The target is a contractile injection system protein of the VgrG/Pvc8 family, from Enterobacterales.

Target sequence: MVFTCKIGRLPEQTFQVTEFSLSESLSSLFSLTLSAVSLLPSVAFEDHLGSAASLTVTRNGVKVRTVQGLLASAEQGNTDGNKTWYHFLIRPEMWIMTLNQ

Starting binder sequence: GPNVRIEEDDPEKGAEILLNRILEENKDSDDGLIRARLLVEDEDPGSLFFADIIYNKKTGKLDMKVRPVSSPDPPPGTFIIPDDISQYLNLN

Every structure here, and every verdict on whether a substitution strengthens, weakens or preserves binding, is computed rather than measured.

## Variant 1

Q: The starting binder is the first template, the best design so far against which a variant is compared. What happens with L62->S, in its strand 4?

A: The variant ranks far lower, and the template stays. Binder L62 makes a backbone-to-backbone hydrogen bond with target E24, whereas the serine variant cannot be placed on the target with confidence. Serine has the same backbone groups, so that bond does not explain the drop. Leucine may help hold the binder's strand in shape.

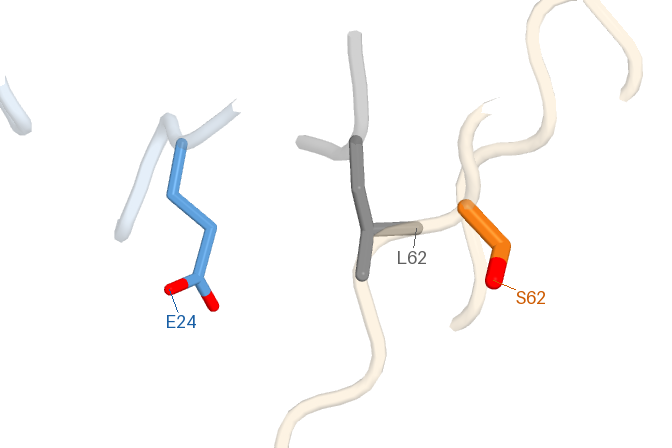
L62->S near target E24, with the variant laid onto the earlier design's pose and the old side chain in gray, the new one in orange and the target in blue. Here and below, any dashes link polar atoms that lie close in one sampled model; the text follows the consensus of the predictions, so the two can differ.

## Variant 2

Q: How does S86->F, in the binder's helix 2, fare?

A: It ranks far higher and becomes the template. Serine only grazes target M1, while phenylalanine rests against it, and binder Q87 now meets M1 too. A large aromatic ring suits methionine's nonpolar side chain, and covering that surface probably accounts for the gain.

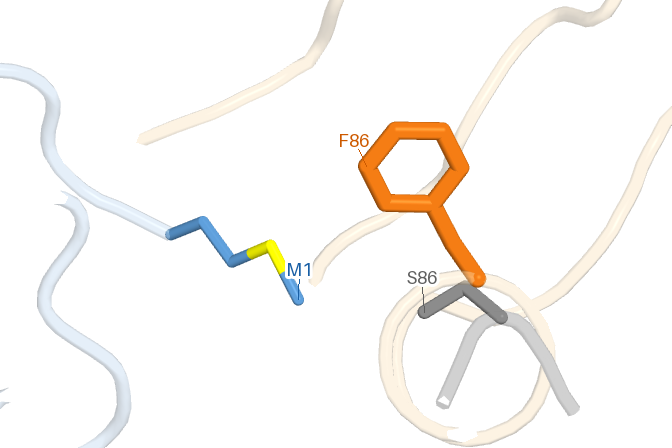
S86->F with target M1.

## Variant 3

Q: What comes of pairing P68->S in binder strand 4 with Q87->I in helix 2?

A: The rank is about the same, so neither is kept. Binder S68 gains a backbone hydrogen bond with target T18, which proline scarcely reaches. Binder I87 keeps glutamine's contact with target M1 and V64, but lies against target R59 instead of hydrogen bonding to it. The effects may each be small, or they may cancel.

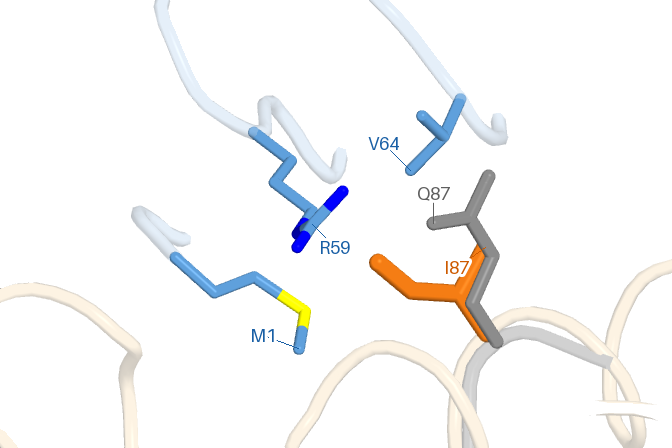
Q87->I among target M1, R59 and V64.

## Variant 4

Q: What does D83->A do in the binder's helix 2?

A: This variant ranks higher and is carried forward. Binder D83 lies against target R59 and forms a salt bridge with it, while alanine only brushes R59 and M1. However, binder D42 and D84 now form salt bridges with R59. The arginine seems better served by these partners, so losing a salt bridge need not be costly when other acids can take over.

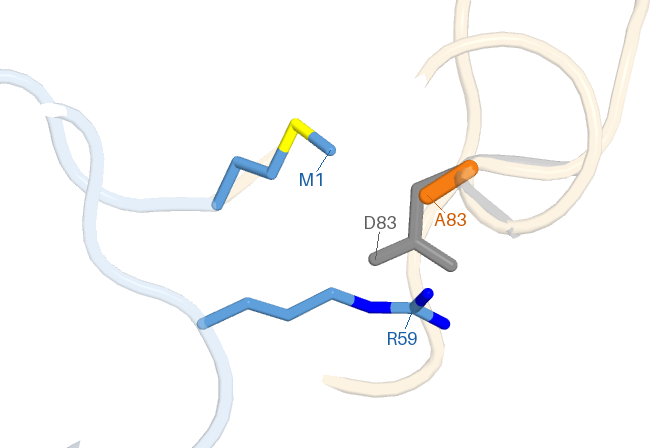
D83->A beside target M1 and R59.

## Variant 5

Q: How does the binder respond to N90->E, further along helix 2?

A: It ranks about level with the template, which keeps N90. A hydrogen bond to target R65 becomes a salt bridge. The added attraction may be offset by the cost of drawing a charged group away from water.

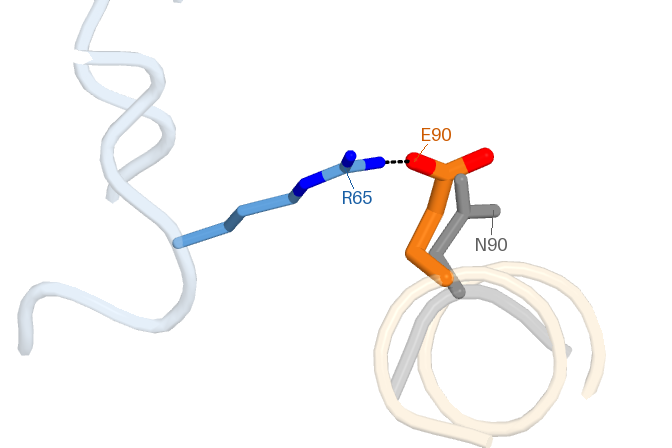
N90->E with target R65.

## Variant 6

Q: Where does P68->I, in binder strand 4, place the design?

A: It ranks higher, and I68 joins the template. Proline makes only glancing contact with target T18 and E19. Isoleucine, which has the backbone NH that proline lacks, forms a backbone hydrogen bond with T18 and nestles against target F3, V17 and T18. Serine makes that bond in variant 3 with no overall gain, which suggests that the nonpolar packing matters, although the second substitution there clouds the comparison.

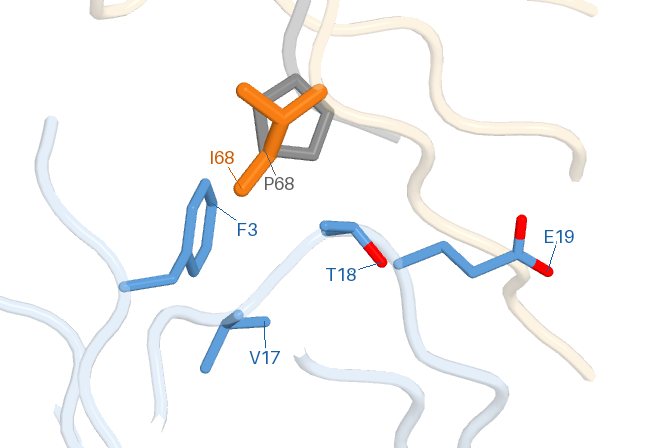
P68->I with target F3, V17, T18 and E19.

## Variant 7

Q: What is the effect of K61->T, also in binder strand 4?

A: The rank hardly moves, and K61 stays. Lysine and threonine both merely skim target S23, E24 and S25, so this side chain appears to contribute little. Binder D63 gains some packing against S23, without evident benefit.

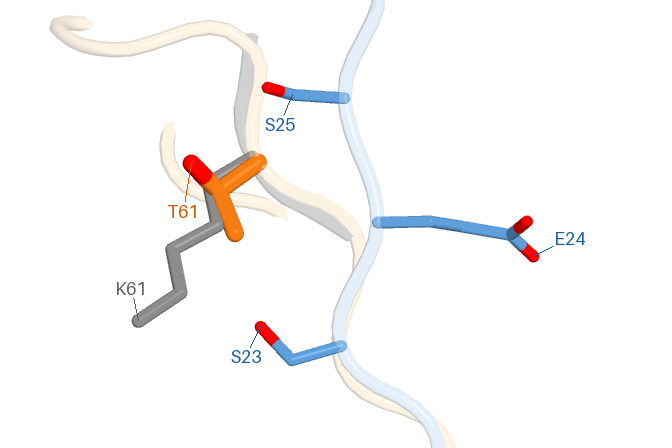
K61->T near target S23, E24 and S25.

## Variant 8

Q: What if F49->L in binder strand 3 is combined with A83->Q in helix 2?

A: The pair ranks far lower and is dropped. Binder L49 still contacts target M1 and F3, and Q83 reaches M1 and hydrogen bonds to target R59. Nearby, binder E43 replaces D42 in a salt bridge with R59, and binder S47 loses both its packing against M1 and its hydrogen bond to the M1 backbone. This rearrangement may be the cost, but it cannot be assigned to either substitution alone.

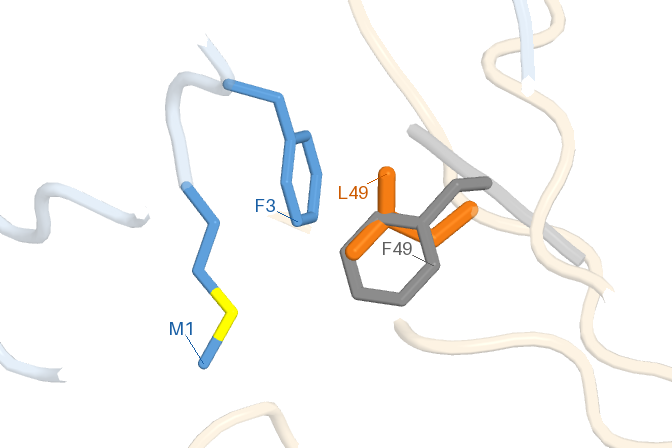
F49->L with target M1 and F3.

## Variant 9

Q: How does D63->N, in binder strand 4, compare with the template?

A: The two rank about equally, and D63 remains. Aspartate hydrogen bonds to target S23, asparagine to target S21, and binder S47 loses its packing against target M1. One serine partner seems as good as the other, and the negative charge appears dispensable.

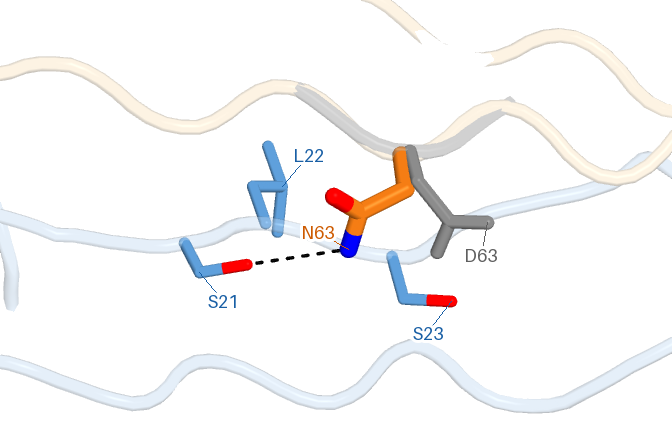
D63->N alongside target S21, L22 and S23.

## Variant 10

Q: What follows from F49->V in binder strand 3 together with A83->T in helix 2?

A: The design ranks lower, leaving the template as it is. Binder V49 keeps contact with target F3 but no longer reaches M1, while T83 sits against target M1 and R59. As in variant 8, binder D42 loses its salt bridge with R59, and binder S47 its hold on M1. Both variants shrink residue 49 and enlarge residue 83, so either change could be responsible.

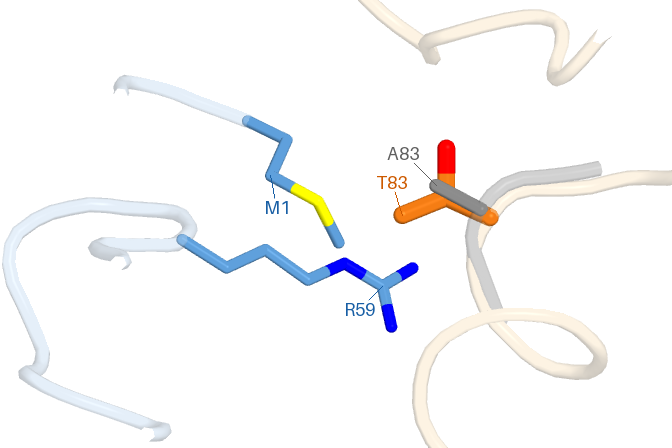
A83->T beside target M1 and R59.

## Variant 11

Q: What about D44->I, in a binder loop?

A: The ranking is essentially unchanged, and the substitution is not adopted. Aspartate lightly touches target M1 and V2, and isoleucine makes no lasting contact with the target. There is apparently little to lose here in this template, and the nonpolar side chain finds nothing to cover.

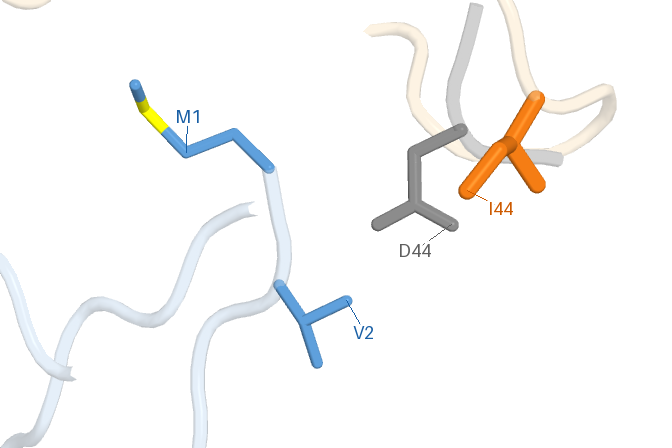
D44->I near target M1 and V2.

## Variant 12

Q: How does F49->L in binder strand 3 do alongside R67->T in strand 4?

A: This combination ranks lower and is set aside. Both positions keep their partners: binder L49 meets target M1 and F3, and T67 meets target E19. Yet packing is lost between binder S47 and M1, and between binder V66 and F3. Every variant lacking F49 so far ranks lower, hinting that the ring organizes its neighbors, though none changes it alone.

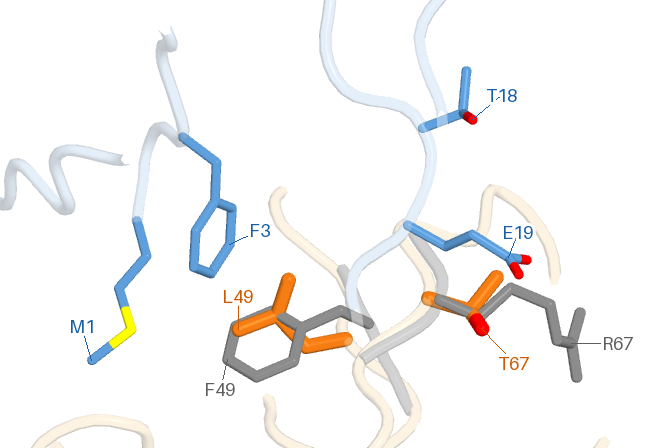
F49->L and R67->T with target M1, F3, T18 and E19.

## Variant 13

Q: What happens when binder strand 4 takes both M64->T and V66->W?

A: The result ranks lower, so both are discarded. The backbone bonds from binder position 64 to target L22 and from 66 to target F20 persist, and tryptophan, like valine, lies against target F3 and F20. Binder D63 gains packing with target S23, but binder Q87 loses contact with target V64, and binder N90 its hydrogen bond to target R65. One or both substitutions may nudge helix 2 out of position.

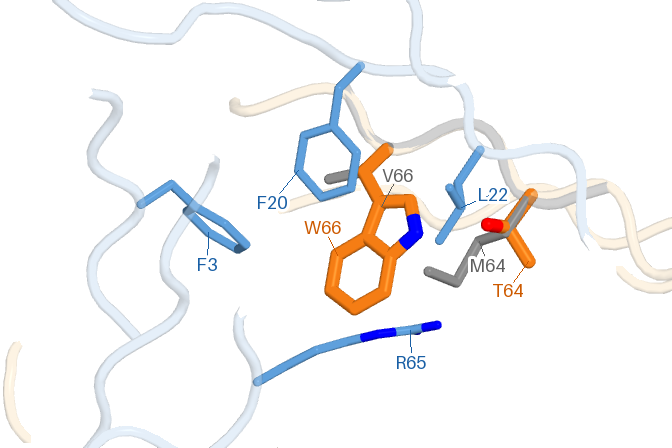
V66->W and M64->T with target F3, F20, L22 and R65.

## Variant 14

Q: And M64->Y alone, in the same binder strand?

A: It ranks lower, and M64 is retained. Tyrosine preserves the backbone bond with target L22, presses against target F20 and L22, and hydrogen bonds to target R65. Binder D63 and K65 also gain packing with target S23 and S21, respectively. These added contacts do not explain the decline. Flexible methionine may fit this space better than a rigid ring or a short, branched threonine.

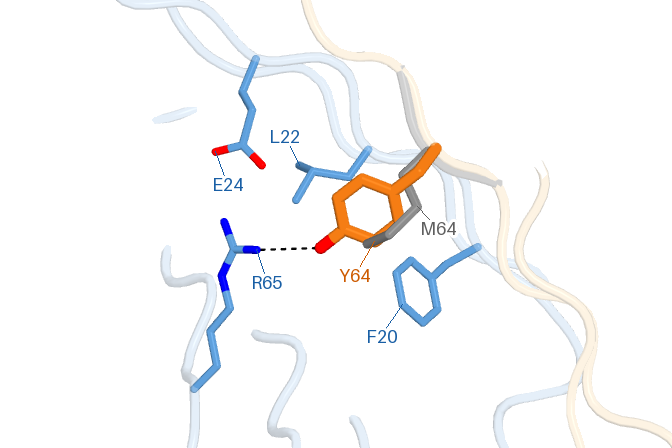
M64->Y among target F20, L22, E24 and R65.

## Variant 15

Q: Where do G60->T and D63->H, both in binder strand 4, leave the design?

A: It ranks on a par with the template, and neither is carried forward. Binder T60, like glycine, is at the fringe of target E24 and S25, and H63 hydrogen bonds to target S23 as aspartate does. Together with variant 9, this suggests that position 63 accepts a range of polar side chains.

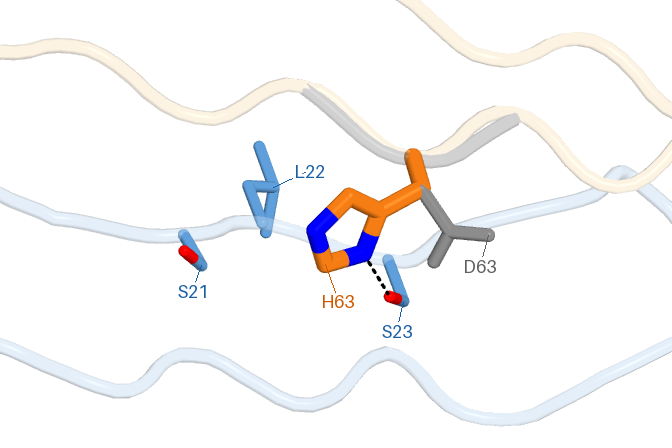
D63->H alongside target S21, L22 and S23.

## Variant 16

Q: What is the outcome of P45->D in a binder loop, with N90->F in helix 2?

A: The pair ranks higher and becomes the template. Where proline has no stable contact, binder D45 hydrogen bonds to the backbone of target M1. Binder F90 lacks asparagine's polar side chain, but a backbone hydrogen bond links it to target R65. Binder D44 gains a salt bridge with target R59 and a hydrogen bond to target N60, and binder D42 gains packing against M1 as S47 loses it. Replacing proline may let the loop settle onto the target, but the two substitutions cannot be credited separately.

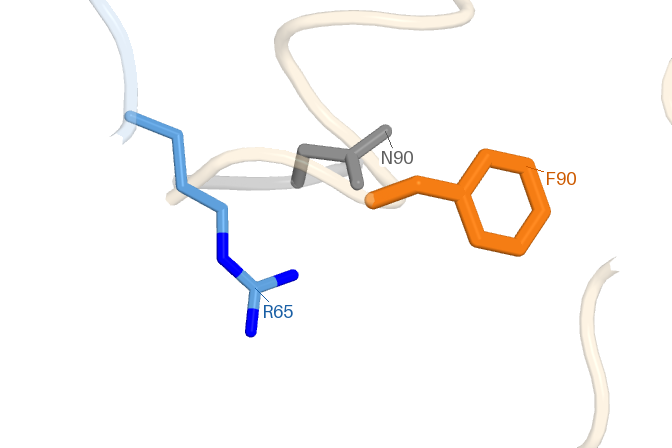
N90->F with target R65.

## Variant 17

Q: How does K65->R, in binder strand 4, turn out?

A: The rank holds about steady, and the template keeps K65. Both side chains form a salt bridge with target E19, and arginine also leans against it. The shared positive charge seems to be enough.

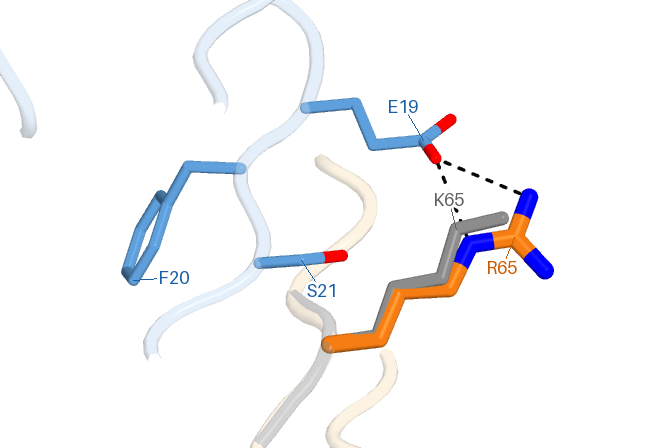
Binder K65->R with target E19, F20 and S21.

## The highest-ranked design

Q: Which design comes out on top?

A: Variant 16, which ranks far higher than the start and has a confidently predicted interface. It carries P45->D, P68->I, D83->A, S86->F and N90->F.

Final binder sequence: GPNVRIEEDDPEKGAEILLNRILEENKDSDDGLIRARLLVEDEDDGSLFFADIIYNKKTGKLDMKVRIVSSPDPPPGTFIIPADIFQYLFLN

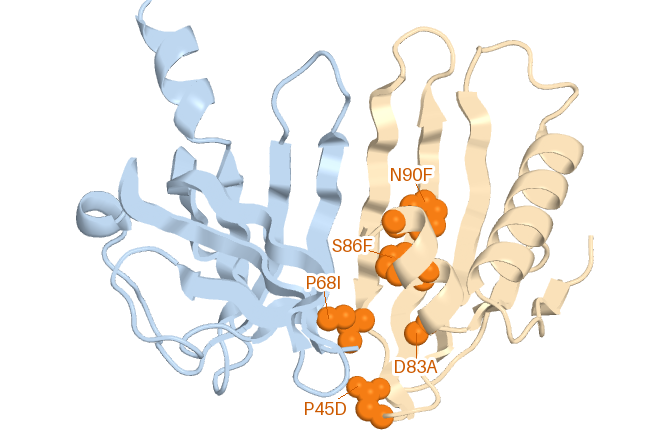
The whole final complex, with the target in pale blue, the binder in pale orange and the side chains that differ from the start as orange spheres.

## What the target wants

Q: What do the predictions favor in a binder?

A: They favor a strand that pairs with the target's backbone, with binder L62, M64, V66 and I68 bonded to target E24, L22, F20 and T18. All of these binder side chains are nonpolar. Between them, position 63 accepts several polar residues, and either lysine or arginine at 65 pairs with target E19.

They also favor nonpolar cover for the start of the target chain: binder F49, F86 and L91 on target M1, and binder F49, V66 and I68 on target F3. Binder D42, D45 and S47 supply hydrogen bonds to the M1 backbone. Around target R59, the preferred arrangement has acids at binder positions 42, 44 and 84, a hydrogen bond from Q87, and a small alanine at 83.

The predictions argue against serine at binder position 62, tyrosine at 64, proline at 68, aspartate at 83 and serine at 86. Smaller residues at 49, glutamine or threonine at 83, threonine at 64 or 67, and tryptophan at 66 also warrant caution, although that evidence comes only from paired substitutions.